# Mutating a minibinder against the leucine-responsive regulatory protein

The target was the leucine-responsive regulatory protein of *Jannaschia rubra*.

Target sequence: MLDDIDRRILRRWQADPDMTAADLAAAIGLPAATVARRIERLREAGVLRGVHSVIDWTALGYAVEVSLRVQLDKTAPRAFDTFMAAARKVPEVTEMQTFLGRVDLRLTVIARDMAHWQSLYRDAILTLPHIAEIEALMHVATVKTDQTLPI

Starting binder sequence: SSPLEERARLFDLAIAEFDAWVAAGSGRPRTVEFVAPVSTIVAEFIPDPDDPDGHWLYFRLRFGPDDDDQ

Every structure and binding effect described here was computed rather than measured.

## Phenylalanine 11 to proline and leucine 57 to tryptophan

This double mutant was predicted to be deleterious. In the parent sequence, Phe11 on the binder's helix lay against target Gln118, Tyr121, Arg122 and Leu126, while Leu57 on its third strand met target Met114. The mutant could not be placed reliably. Proline may have disrupted the helix, but neither mutation was tested alone.

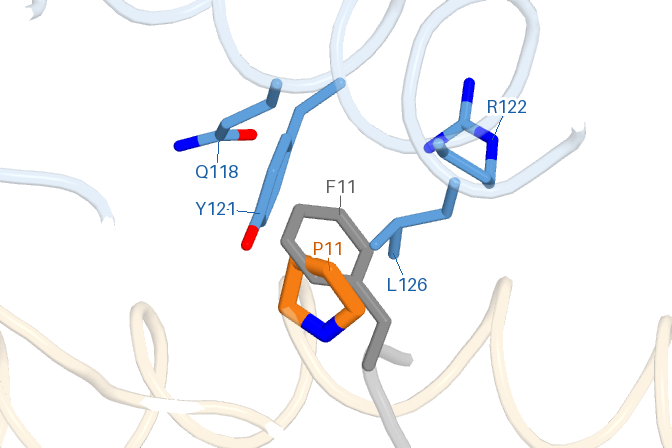
Phenylalanine 11 (gray, old) to proline (orange, new), with target Gln118, Tyr121, Arg122 and Leu126 in blue. Dashes in these pictures mark polar contacts in a single prediction; only those that persist from model to model count as bonds in the text.

## Tyrosine 58 to phenylalanine

Removing this hydroxyl from the third strand was predicted to be deleterious. Binder Tyr58 had hydrogen-bonded to target Glu135 and rested against both it and Leu137. Phenylalanine cannot make that bond, a plausible cost, although no dependable model emerged to confirm it.

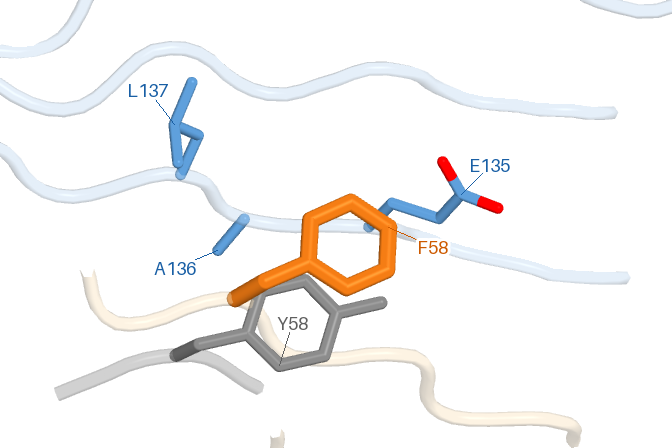
Tyrosine 58 to phenylalanine, beside target Glu135, Ala136 and Leu137.

## Arginine 62 to alanine

This mutation was predicted to be beneficial, and the mutant became the parent sequence. Binder Arg62 had leaned on target Glu133, whereas alanine only grazed Ala132 and Glu133. The binder shifted, bringing its Leu4 and Arg7 against target Leu126 and its Ala8 against target Arg122, while its Arg7 lost a hydrogen bond and its Phe11 some packing. The gain may have come from this repositioning.

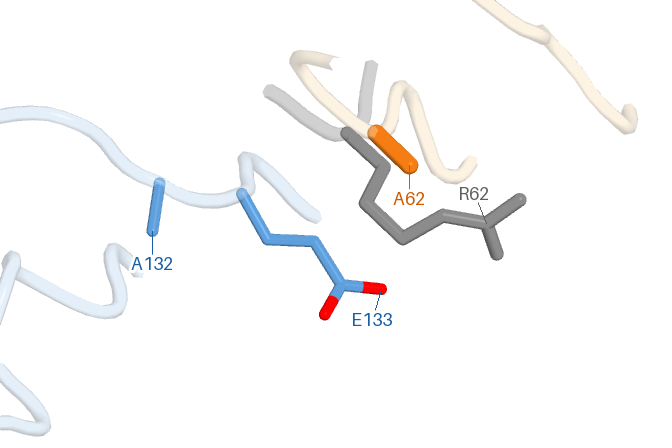
Arginine 62 to alanine, beside target Ala132 and Glu133.

## Phenylalanine 59 to tyrosine

A strongly deleterious effect was predicted for this mutant. Binder Phe59 had nestled among target Tyr121, Ala136 and Met138, pairing its backbone with Ala136. No trustworthy complex was obtained, but the added hydroxyl may have lacked a partner in these largely nonpolar surroundings.

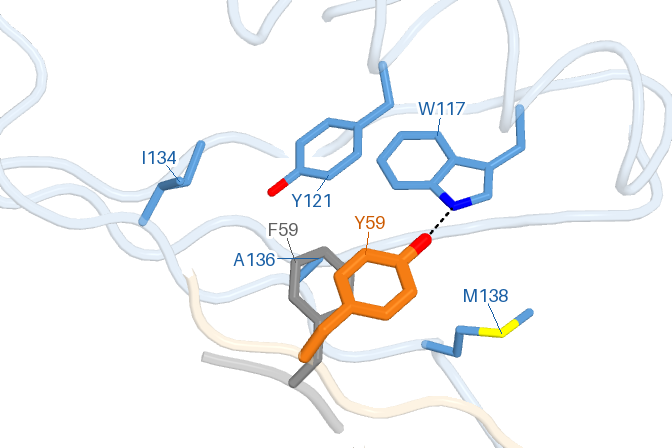
Phenylalanine 59 to tyrosine, among target Trp117, Tyr121, Ile134, Ala136 and Met138.

## Alanine 8 to threonine

Threonine here was predicted to be strongly deleterious. Binder Ala8 had sat against target Arg122, and the mutant's placement was uncertain. Threonine branches at its beta carbon, next to the backbone, which may have suited this turn of the helix poorly.

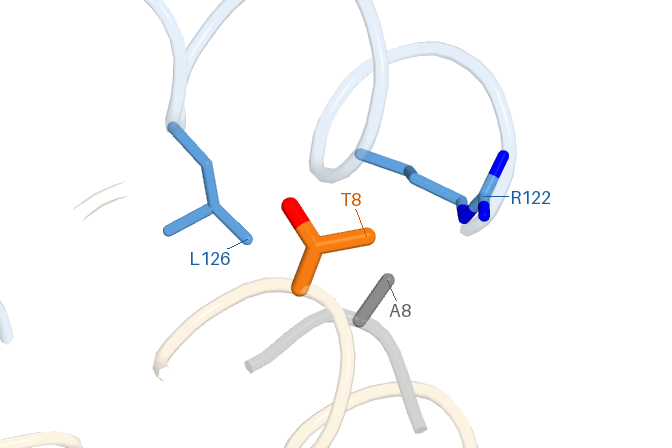
Alanine 8 to threonine, near target Arg122 and Leu126.

## Leucine 61 to valine

The prediction for this strand mutation was deleterious. Both residues made the same backbone hydrogen bond with target Ile134, so the contacts did not explain the difference.

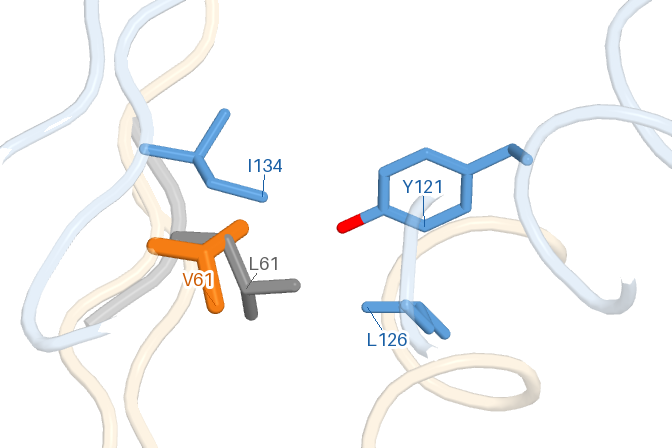
Leucine 61 to valine, near target Tyr121, Leu126 and Ile134.

## Aspartate 51 to asparagine

This loop mutation was predicted to be strongly deleterious. Binder Asp51 had only brushed target His139, and the mutant gave no reliable complex. So slight a contact could not account for the result; perhaps the charge helped shape the binder's own loop.

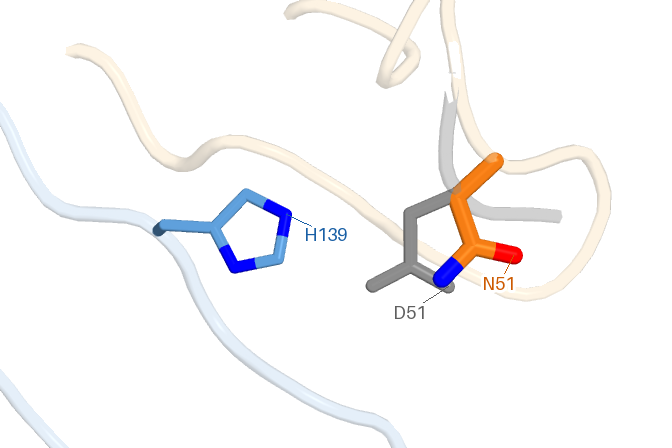
Aspartate 51 to asparagine near target His139, with the mutant overlaid on the parent's pose.

## Phenylalanine 63 to alanine

Removing this ring was predicted to be deleterious. On the third strand, binder Phe63 had fitted among target Leu126, Ile131, Ala132 and Ile134 and formed a backbone hydrogen bond with Ala132. Alanine kept only a faint contact with Ala132, suggesting that the ring both covered a hydrophobic patch and held the strand in place.

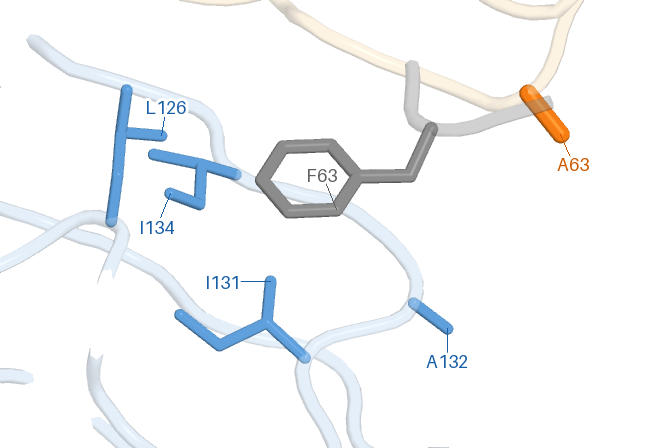
Phenylalanine 63 to alanine, among target Leu126, Ile131, Ala132 and Ile134.

## Tyrosine 58 to glutamate

Glutamate at this position was predicted to be deleterious. The binder lost tyrosine's hydrogen bond and packing with target Glu135, and the replacement scarcely reached target Ala136 and Leu137. A negative charge near Glu135 may have added repulsion.

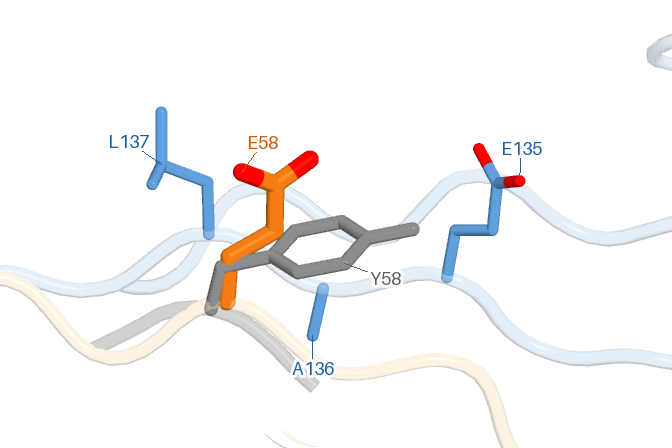
Tyrosine 58 to glutamate, beside target Glu135, Ala136 and Leu137.

## Leucine 61 to glutamine

A beneficial effect was predicted, and this mutation joined Ala62 in the parent sequence. Binder Gln61 kept the backbone bond to target Ile134 and added a hydrogen bond to target Tyr121. Glutamine offers a polar tip that leucine and valine lack, which probably suited the tyrosine's hydroxyl. Contacts also changed elsewhere: binder Leu57 regained target Met114, for example, while binder Asp48 lost its bond to target His139.

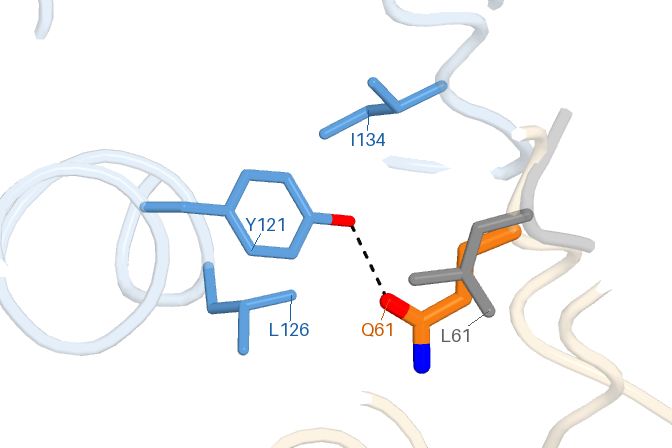
Leucine 61 to glutamine, near target Tyr121, Leu126 and Ile134.

## Tyrosine 58 to phenylalanine and phenylalanine 63 to glutamate

Together these mutations were predicted to be strongly deleterious. The binder shifted, and its Phe58 met target Arg69, Ala136 and Leu137 without bonding to Glu135. Binder Glu63 made no lasting contact, as might be expected of a charge offered to a hydrophobic patch. Both mutations probably contributed, since phenylalanine at 58 had already been unfavorable alone, as had losing the ring at 63.

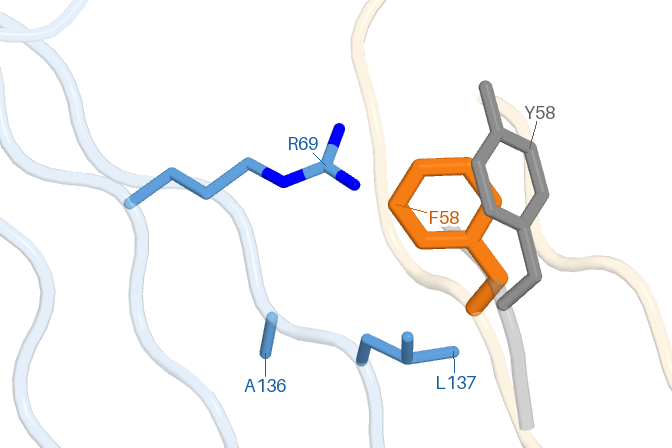
Tyrosine 58 to phenylalanine near target Arg69, Ala136 and Leu137, with the parent overlaid on the new pose.

## Phenylalanine 59 to tyrosine, alongside Gln61

In this background, the mutation was predicted to be neutral, and it was not kept. Binder Tyr59 retained contact with target Tyr121 and the backbone bond to Ala136, but lost Trp117. The parent sequence differed from that of the earlier attempt only at position 61, so glutamine apparently made the hydroxyl tolerable, perhaps by providing more polar surroundings.

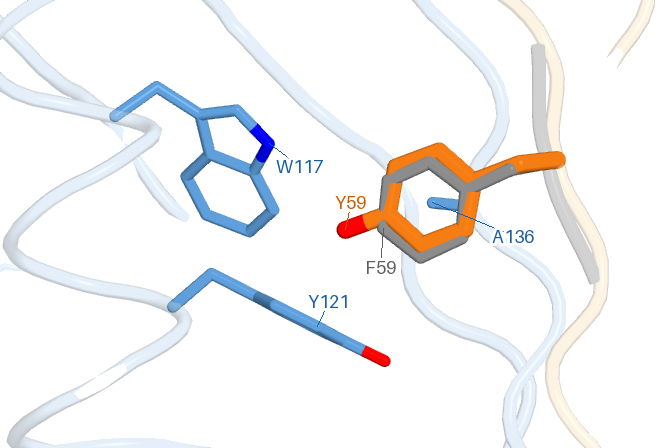
Phenylalanine 59 to tyrosine, among target Trp117, Tyr121 and Ala136.

## Phenylalanine 11 to lysine and isoleucine 15 to asparagine

This pair of helix mutations was predicted to be strongly deleterious. Binder Phe11 had covered target Gln118, Tyr121 and Arg122, with binder Ile15 also against Gln118. The mutant had no convincing placement. Lost hydrophobic surface and a positive charge near Arg122 were plausible causes, but the two mutations could not be separated.

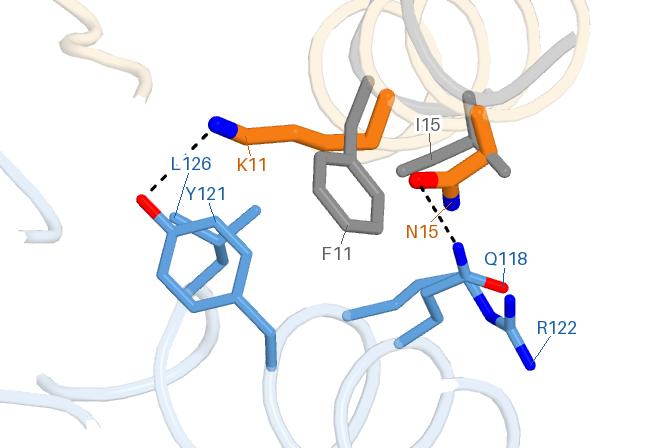
Phenylalanine 11 to lysine and isoleucine 15 to asparagine, facing target Gln118, Tyr121, Arg122 and Leu126.

## Alanine 8 to arginine

Arginine was predicted to be neutral, leaving the parent sequence unchanged. Binder Ala8 had only skimmed target Arg122 and Leu126. Arginine pressed against both, hydrogen-bonded to the Arg122 backbone and formed a salt bridge with target Asp123. Repulsion between the two arginines may have cancelled those gains. Tolerance of so large a residue suggested that threonine's problem had been shape rather than size.

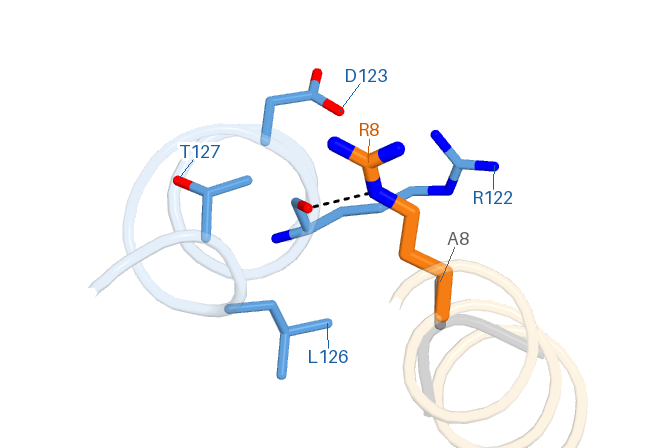
Alanine 8 to arginine, near target Arg122, Asp123, Leu126 and Thr127.

## Aspartate 12 to isoleucine and isoleucine 15 to threonine

This double mutant was predicted to be beneficial and became the parent sequence. Binder Asp12 had formed a salt bridge with target Arg122, whereas Ile12 found no consistent partner. Binder Thr15 replaced packing against target Gln118 with a hydrogen bond and also reached target Met114. Among other exchanges, binder Phe11 regained target Trp117 and binder Leu57 left Met114. The hydroxyl's match with the Gln118 amide may have helped, but neither mutation could be credited alone.

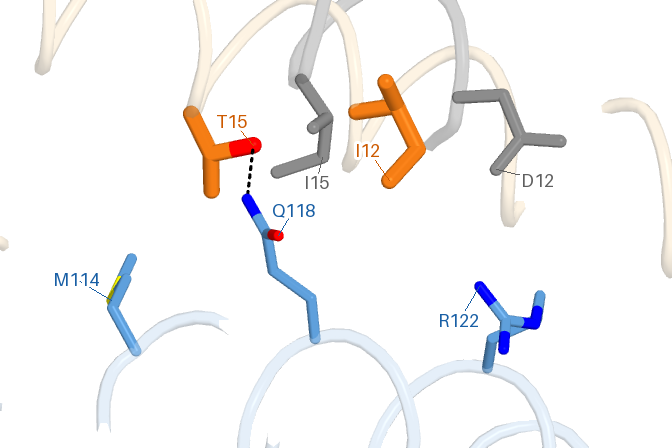
Aspartate 12 to isoleucine and isoleucine 15 to threonine, facing target Met114, Gln118 and Arg122.

## Glutamine 61 to glutamate and phenylalanine 63 to valine

The predicted effect of this pair was strongly deleterious. Binder Gln61 had bonded to target Tyr121, and binder Phe63 had covered the patch around target Leu126 and Ile131. With no reliable model, the explanation remained an inference: the mutant placed a charge beside nonpolar residues while shrinking a hydrophobic anchor.

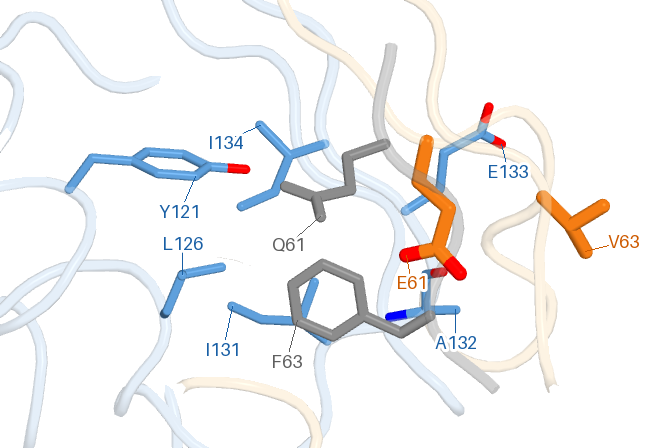
Glutamine 61 to glutamate and phenylalanine 63 to valine, overlaid on the parent's pose near target Tyr121, Leu126, Ile131 and Ile134.

## The resulting design

The best design carried aspartate 12 to isoleucine, isoleucine 15 to threonine, leucine 61 to glutamine and arginine 62 to alanine. Together they were predicted to be strongly beneficial relative to the start, and the interface was modelled with confidence.

Final binder sequence: SSPLEERARLFILATAEFDAWVAAGSGRPRTVEFVAPVSTIVAEFIPDPDDPDGHWLYFRQAFGPDDDDQ

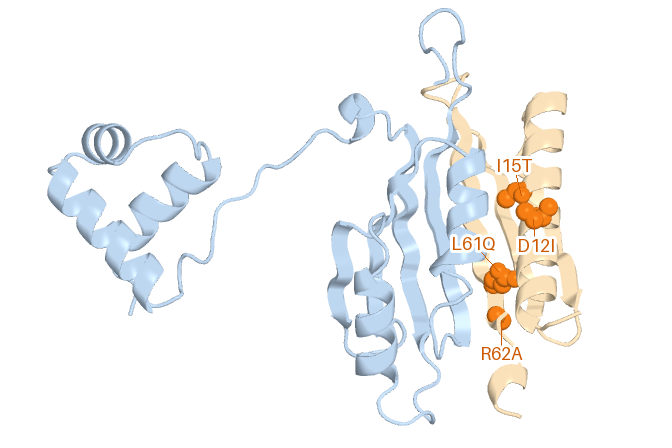
The final complex, with the target pale blue, the binder pale orange and the mutated side chains as orange spheres.

## What this target wants from a binder

The predictions favored a binder strand paired backbone to backbone with the target from Ala132 to Val140. Along that strand, they favored phenylalanine at 63 for the target's hydrophobic patch, glutamine at 61 for target Tyr121, an aromatic ring at 59, and tyrosine at 58 for target Glu135. Alanine was preferred to arginine at 62.

On the binder's helix, the favored design set Phe11 against target Trp117, Gln118 and Tyr121, and a small hydrogen-bonding Thr15, introduced together with Ile12, beside target Gln118. The salt bridge to target Arg122 appeared dispensable.

The predictions argued against removing the binder's ring at 63 or hydroxyl at 58, placing threonine at 8 or valine at 61, and changing Asp51 to asparagine. Both double mutants that replaced Phe11 were also disfavored, and tyrosine at 59 was tolerated only alongside glutamine at 61.